Biochemist: The target is HypA, a hydrogenase maturation factor from Cellvibrionales. The site spans a helical face and neighbouring strands, and the binder is a nanobody, numbered sequentially along its chain.

Target: MHEFSICQSVLEQVEQMTRRQHARRVTRIVLSVGPLSGVVDVLLQRAFDALRLGSVAETAVLDIHTSAVIVACPSCKKESRVPTNRLVCPHCQQWQTTLVSGDELVLLRIVFAPNTLSDNGHSVENEHV

Starting nanobody: QVQLVESGGGLVQAGGSLRLSCAASGSILTNYEIGWYRQAPGKQRELVAAILFEENTNYADSVKGRFTISRDNAKNTVYLQMNSLKPGDTAVYYCNLITLRIGGPEDYWGQGTQVTVSS

This is the structural model for those sequences.
């Protein structure tokens, strides 16, 4: 259920971006998922497989990438990549750190299908984004 | 938390060119779409150009072929090159940034820069 609601939000934003680009279909969606987001990748993929039917992304591939967990250290003022189970500054071992990233979901890329030739006689290339 | 600073507006004769810049600063920890809107006196704000990700561009029909949007990711800056300017392009031009965070996109606006095209 959690992944189902998240996937609905993904598809709503993808549809909005597709309309703004004047495209009709999406072939690939690249999504970054923070390891601390509570999202299970396999469940998100299953939700996508169900929800993509009848959408602009019906034939699209969903690529899920995991973002880094980054903390800020109040002692040395550095930002560091850390394991999900040890949010400790690796430089000075301060354990009272602040999470900078790792709990978010971000749309990294949408690949749109080529437009038809009917628009003004120009060929349309695949979008690379 | 994100601040957008426009520059490059001014007075120009018809047929002339201007280049607008929008520098984004602050804590931008996510992906975004960025672009330009304009508002002429007595009219509603309208999209001029936007760039999604790094190369997906969208232009208003009234500016296609005359305006070009581009982006410098290293500087978090977007540019609008405006060529063949017409008096009808006179407006306040606003930079807009929309974050691509799922479940909570954020929408930011600059203060605007005046572009005036004289006949």
């Amino acid at each position: 259920m959690h992944e189902f609601s998240i996937c609905q939000s993904v598809l709503e934003q993808v549809e909005q971006m597709t309309r703004r680009q004047h495209a009709r279909r999406v072939t690939r969606i690249v999504l970054s998922v923070g390891p601390l987001s509570g999202v299970v990748d396999v469940l998100l993929q299953r939700a996508f497989d169900a929800l993509r039917l009848g959408s602009v992304a019906e034939t699209a591939v969903l690529d899920i990438h995991t973002s880094a967990v980054i903390v800020a250290c109040p002692s040395c003022k550095k930002e560091s990549r850390v394991p999900t189970n040890r949010l400790v500054c690796p430089h000075c071992q301060q354990w009272q750190t602040t999470l900078v990233s790792g709990d978010e979901l971000v749309l990294l890329r949408i690949v749109f299908a080529p437009n038809t030739l009917s628009d003004n006689g120009h060929s349309v290339e695949n979008e690379h984004v | 938390q994100v601040q957008l600073v426009e520059s490059g507006g001014g007075l120009v004769q018809a047929g002339g060119s201007l280049r607008l810049s929008c520098a984004a600063s602050g804590s931008i920890l996510t992906n975004y779409e960025i672009g330009w809107y304009r508002q002429a006196p007595g009219k509603q704000r309208e999209l001029v150009a936007a760039i999604l990700f790094e190369e997906n561009t969208n232009y208003a029909d009234s500016v296609k072929g005359r305006f070009t949007i581009s982006r410098d990711n290293a500087k978090n800056t977007v540019y609008l090159q405006m060529n063949s300017l017409k008096p009808g392009d006179t407006a306040v031009y606003y930079c807009n940034l929309i974050t691509l965070r799922i479940g909570g996109p954020e929408d930011y606006w600059g203060q605007g820069t005046q572009v005036t095209v004289s006949s």

Structural biologist: All structures and binding outcomes here are computed, not measured.

Biochemist: The first candidate swaps T to M at position 99 and G to F at position 103, in the binder's CDR3 loop. The originals graze target Q13 and S9, respectively. Does this disrupt association?

Structural biologist: Yes, predicted association is severely disrupted, with no reliable pose. The added bulk may fit poorly against the helix, but either swap could be responsible.

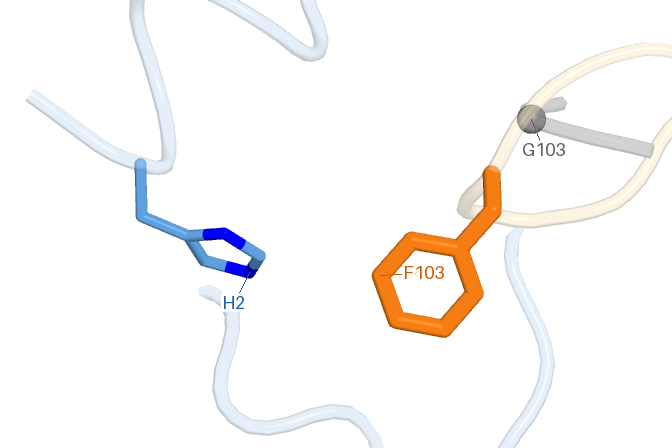
G to F at position 103, with the old side chain gray, the new one orange and target H2 blue. These views use one predicted model apiece and draw its polar contacts as dashes; only those that persist from model to model count as bonds in the text.

Biochemist: Next is L to M at position 29 with E to Q at position 54. In CDR1, L29 brushes target V100; in CDR2, E54 has no steady partner. Is affinity intact?

Structural biologist: No, predicted affinity drops sharply, and placement becomes uncertain. Those sparse contacts don't explain why.

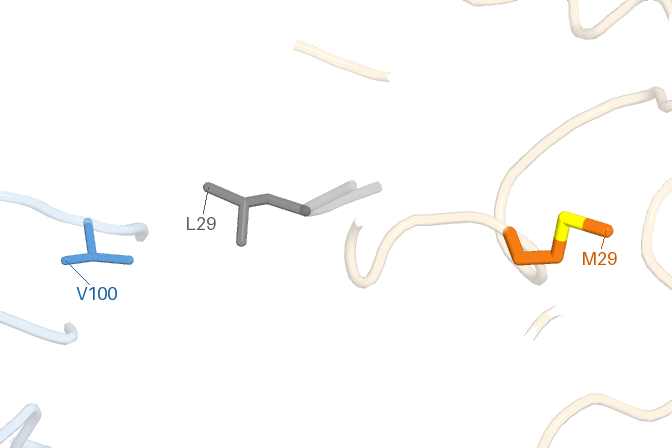
L to M at position 29, overlaid on the earlier pose near target V100.

Biochemist: Binder L100 pairs its backbone with target L107. Could L to F at position 100 weaken the interaction?

Structural biologist: Yes, it likely weakens it greatly, and no convincing pose emerges. Phenylalanine offers the same backbone groups, so its ring probably obstructs the pairing.

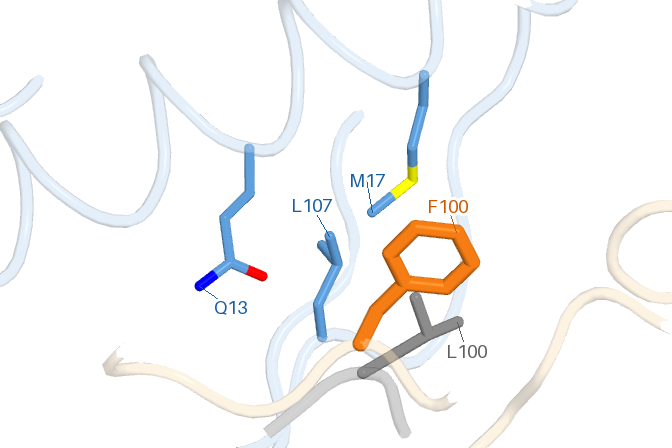
L to F at position 100, with target Q13, M17 and L107.

Biochemist: Binder N31 hydrogen-bonds to the backbone of target L107 and L108. Binder I102 nestles among target V10, L31, L105 and L107. Do N to I at position 31 and I to V at position 102 disrupt association?

Structural biologist: Yes, severely in the model, leaving no dependable pose. Isoleucine's side chain cannot hydrogen-bond and valine fills less space; either could matter.

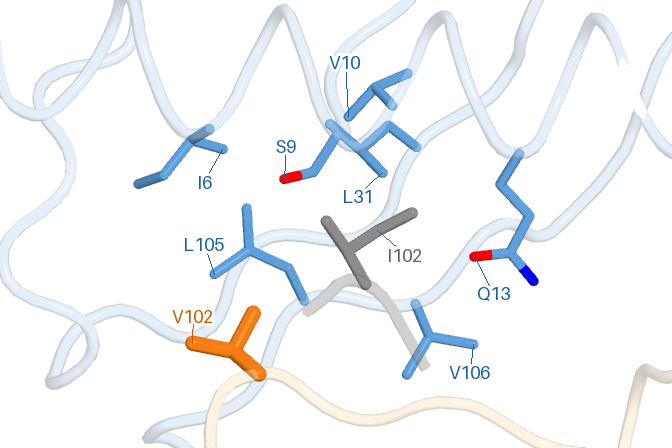
I to V at position 102, overlaid on the earlier pose among target V10, L31 and L105.

Biochemist: In CDR2, N56 rests against target F112. Does N to Y at position 56 leave affinity intact?

Structural biologist: Predicted affinity actually increases, making this the working design. Tyrosine touches target Q21 and F112 and hydrogen-bonds to the latter's backbone, so its reach probably helps. Binder G103 also gains a backbone bond to target Q13.

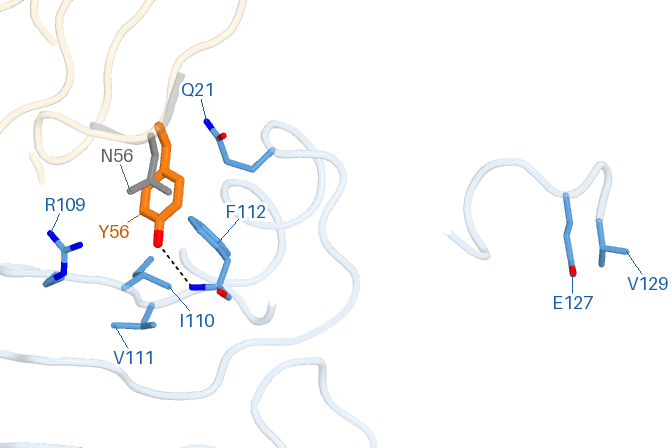
N to Y at position 56, with target Q21 and F112.

Biochemist: Binder N31 bonds to the target strand, while binder T57 skims target Q21. Could N to F at position 31 with T to Y at position 57 weaken the interaction?

Structural biologist: Yes, it likely does. The pose shifts and neither ring finds a lasting partner, so the lost hydrogen bonds may go uncompensated.

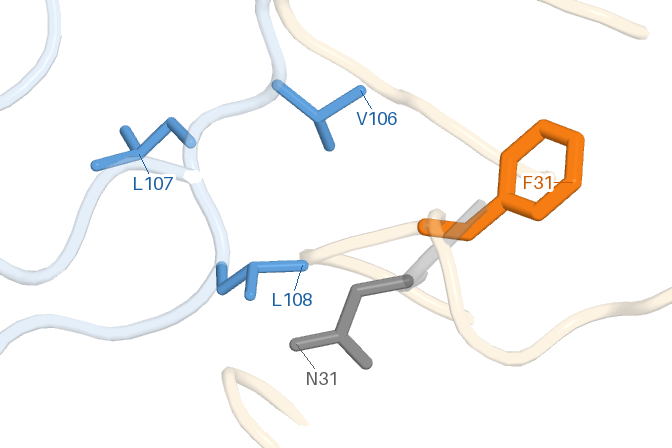
N to F at position 31, with target V106, L107 and L108.

Biochemist: In CDR1, E33 forms a salt bridge with target R20. Does E to Y at position 33 disrupt association?

Structural biologist: Yes, predicted association suffers. Tyrosine lies against target M17 and R20, but that packing apparently cannot replace the charge pairing.

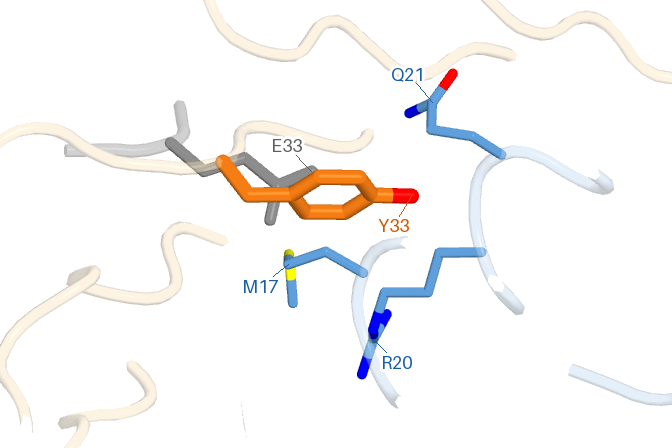
E to Y at position 33, with target M17, R20 and Q21.

Biochemist: What about N to T at position 31 with F to W at position 53? Binder N31 bonds to the strand, and CDR2's F53 covers target M17, L108, R109 and I110. Is affinity intact?

Structural biologist: No, computed affinity drops. Threonine keeps the bond to target L107, and tryptophan keeps the packing while bonding to target L108. However, binder Y56 and G103 lose hydrogen bonds, suggesting a cost elsewhere.

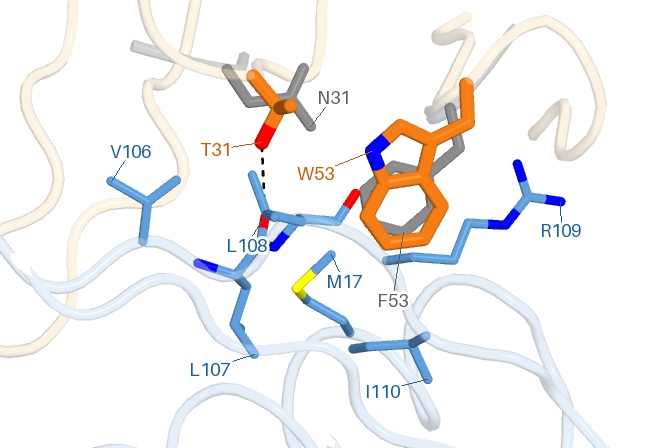
F to W at position 53 and N to T at position 31, with target M17 and V106 through I110.

Biochemist: Binder T99 now lacks a steady contact, and G103 bonds through its backbone to target Q13. Could T to S at position 99 with G to R at position 103 weaken the interaction?

Structural biologist: Unlikely; they are predicted to strengthen it, and both join the working design. Serine grazes target Q13. Arginine keeps the backbone bond, hydrogen-bonds to target S5 and S9, and leans on I6. The pose shifts, and binder N31 loses its strand bonds. The added helix contacts may outweigh that, though neither swap is isolated.

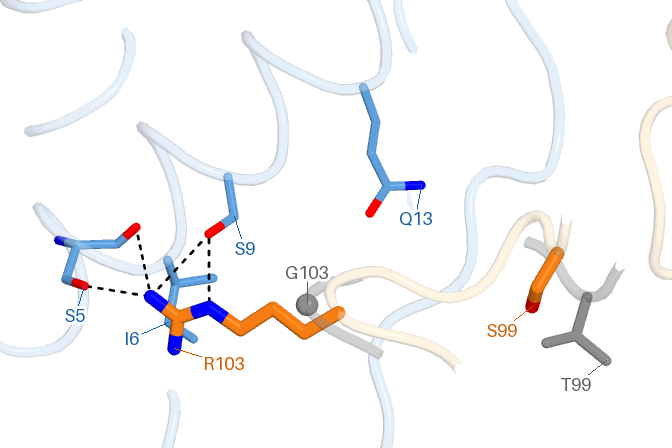
G to R at position 103 and T to S at position 99, with target S5, I6, S9 and Q13.

Biochemist: Binder F53 lies along target L108 through I110, and CDR3's I98 meets target R20. Do F to Q at position 53 and I to W at position 98 disrupt association?

Structural biologist: Yes, the model predicts severe disruption and cannot place the binder reliably. Lost aromatic packing or crowding by tryptophan could explain it.

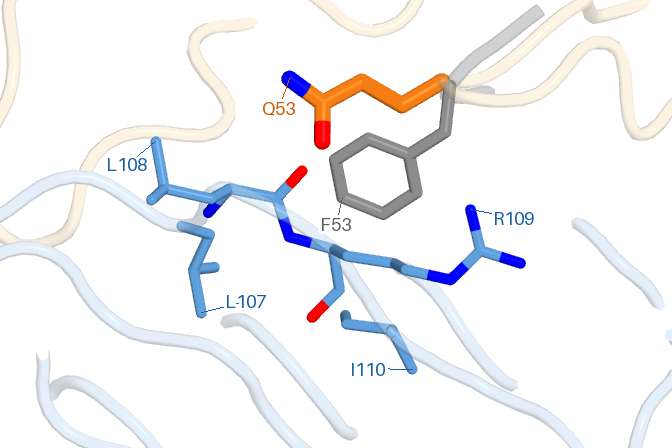
F to Q at position 53, overlaid on the earlier pose beside target L107 through I110.

Biochemist: In CDR3, G104 has no stable target contact. Does G to K at position 104 leave affinity intact?

Structural biologist: No, predicted affinity falls. Lysine finds no partner, binder R101 gains a salt bridge to target E104, and framework L47 leaves target R20. These contacts give no clear explanation; perhaps the loop needs glycine's flexibility.

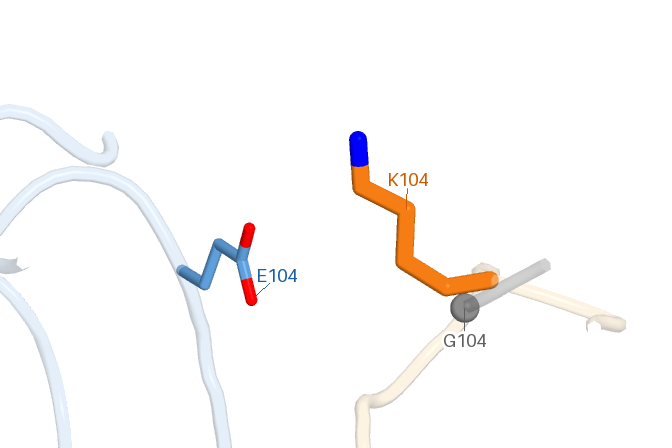
G to K at position 104, with target E104.

Biochemist: Binder L52 touches target M17, Q21 and F112, while its neighbour F53 covers the strand. Could L to T at position 52 with F to Y at position 53 weaken the interaction?

Structural biologist: Yes, a large loss is expected, with no trustworthy pose. Both add hydroxyls to a largely hydrophobic patch, where burying them may be costly.

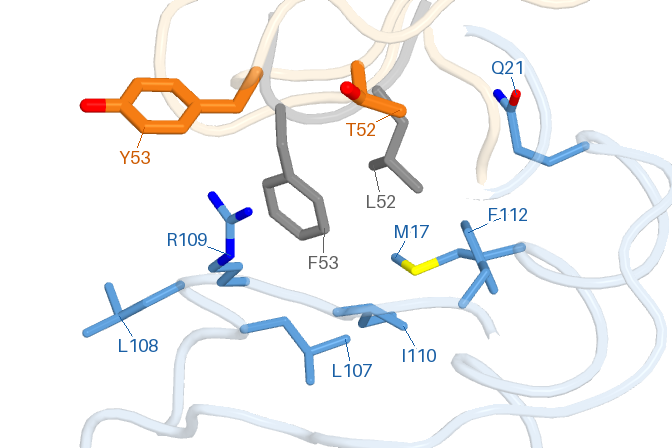
L to T at position 52 and F to Y at position 53, overlaid on the earlier pose near target M17, I110 and F112.

Biochemist: Binder Y56 bonds to the backbone of target I110 and F112, and binder R103 to target S5, S9 and Q13. Do Y to S at position 56 and R to I at position 103 disrupt association?

Structural biologist: Yes, modelled association is far poorer. Serine loses touch, while isoleucine contacts target I6 and L105, pairing backbones with the latter. That apparently cannot offset the polar contacts lost in both loops.

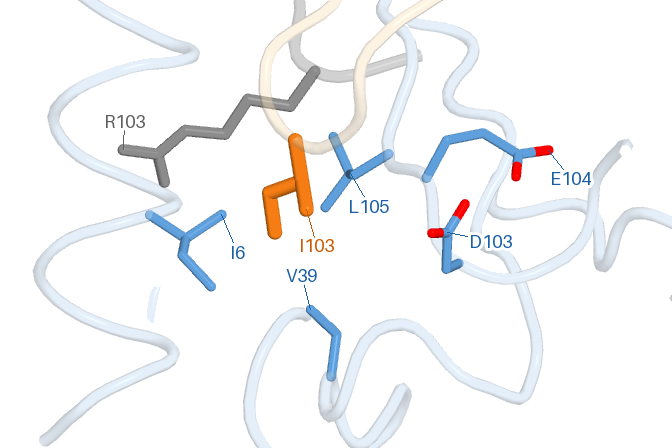
R to I at position 103, with the old binder overlaid on the new pose near target I6 and L105.

Biochemist: In CDR2, N58 hydrogen-bonds to target H22 and the backbone of Q21. Does N to M at position 58 preserve affinity?

Structural biologist: No, predicted affinity plunges, and the pose is unresolved. This helix end probably prefers a short hydrogen-bonding side chain.

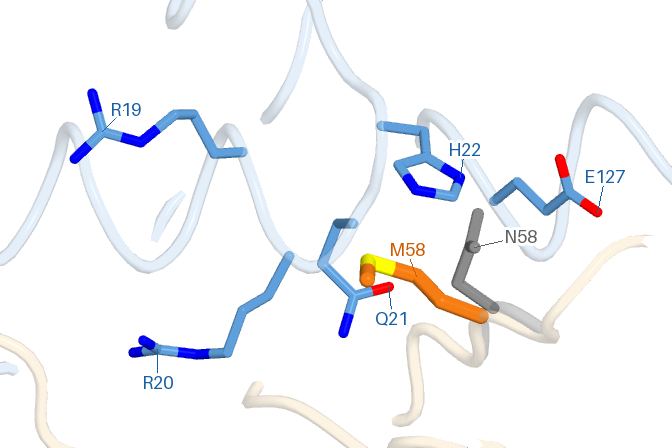
N to M at position 58, overlaid on the earlier pose near target R20, Q21 and H22.

Biochemist: Could L to P at position 52, where leucine meets target M17, Q21 and F112, weaken the interaction?

Structural biologist: Yes, it likely weakens it greatly. Proline makes no lasting contact, and binder Y56 loses its bond to target F112. Proline probably lacks the reach and may distort CDR2.

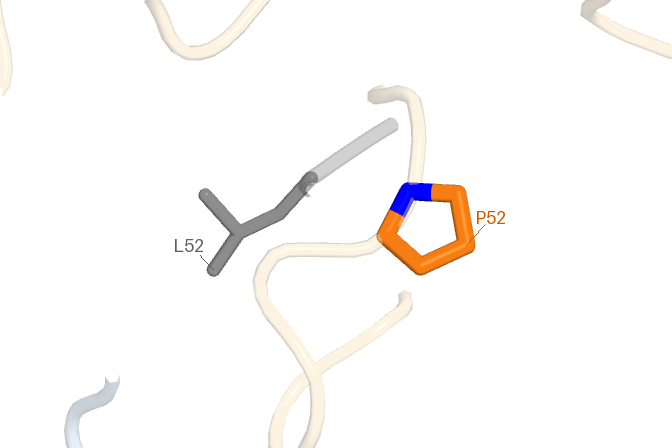
L to P at position 52, with the old binder overlaid on the new pose.

Biochemist: Binder Y56 sits against target F112, and binder I102 among target V10, L31, L105 and L107. Do Y to R at position 56 and I to Y at position 102 disrupt association?

Structural biologist: Yes, the predicted loss is large, with no credible pose. Tyrosine may overfill that hydrophobic pocket, although arginine could also contribute.

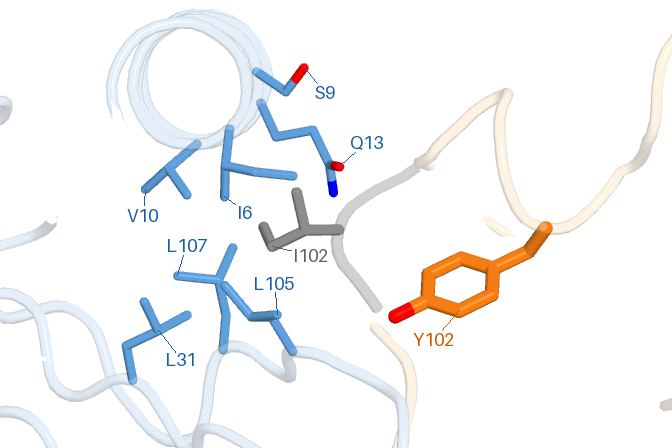
I to Y at position 102, overlaid on the earlier pose among target V10, L31, L105 and L107.

Biochemist: Consider Y to N at position 56 with N to S at position 58. The tyrosine bonds to target I110 and F112, the existing asparagine to target Q21 and H22. Is affinity intact?

Structural biologist: Predicted affinity actually rises, and both enter the working design. The restored N56 still touches target F112. Serine bonds to target R20's backbone and touches Q21, while binder Y59 gains a backbone bond to target H22. Smaller residues may seat CDR2 better. Tyrosine helped earlier, so the reversal need not be beneficial alone.

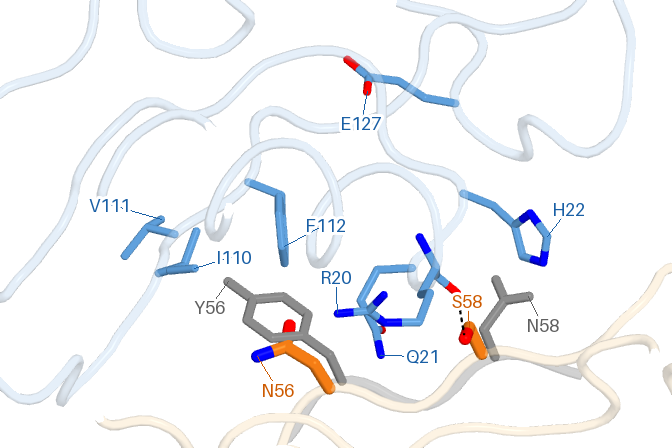
Y to N at position 56 and N to S at position 58, with target R20, Q21, H22 and F112.

Biochemist: In CDR2, A50 just reaches target Q21. Could A to D at position 50 weaken the interaction?

Structural biologist: Unlikely; it is expected to stay similar, so the working design stands. Aspartate hydrogen-bonds to target Q21, but binder E55 loses its salt bridge with target R109. Gains and losses may cancel.

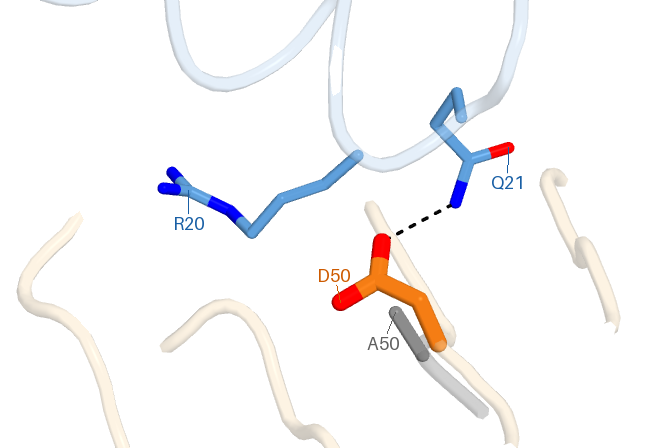
A to D at position 50, with target R20 and Q21.

Biochemist: Which design comes out best overall?

Structural biologist: The one carrying N to S at position 58, T to S at position 99 and G to R at position 103. It is predicted to be far better than the start, with a confidently modelled interface.

Its sequence: QVQLVESGGGLVQAGGSLRLSCAASGSILTNYEIGWYRQAPGKQRELVAAILFEENTSYADSVKGRFTISRDNAKNTVYLQMNSLKPGDTAVYYCNLISLRIRGPEDYWGQGTQVTVSS

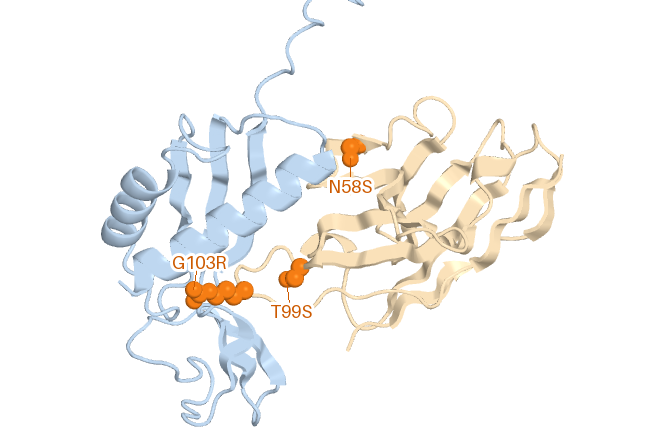
The whole final complex, with the target pale blue, the binder pale orange and side chains differing from the start as orange spheres.

Biochemist: What does this target want from a binder?

Structural biologist: The predictions favor hydrophobic packing by binder L52 against target M17 and F112, binder F53 along the strand, and binder I102 between helix and strands. Binder L100 and I102 also pair backbones with target L107 and L105.

Around that core, they favor an acid at binder position 33 facing target R20, a small polar residue at 58, and arginine at 103 reaching the helix serines, accompanied by serine at 99. Position 56 accepts asparagine or tyrosine, depending on context.

They argue against tyrosine at binder position 33, proline at 52, methionine at 58, phenylalanine at 100 and lysine at 104. Candidates replacing binder N31, F53 or I102 also fare worse, though each carries a second swap that could share the blame.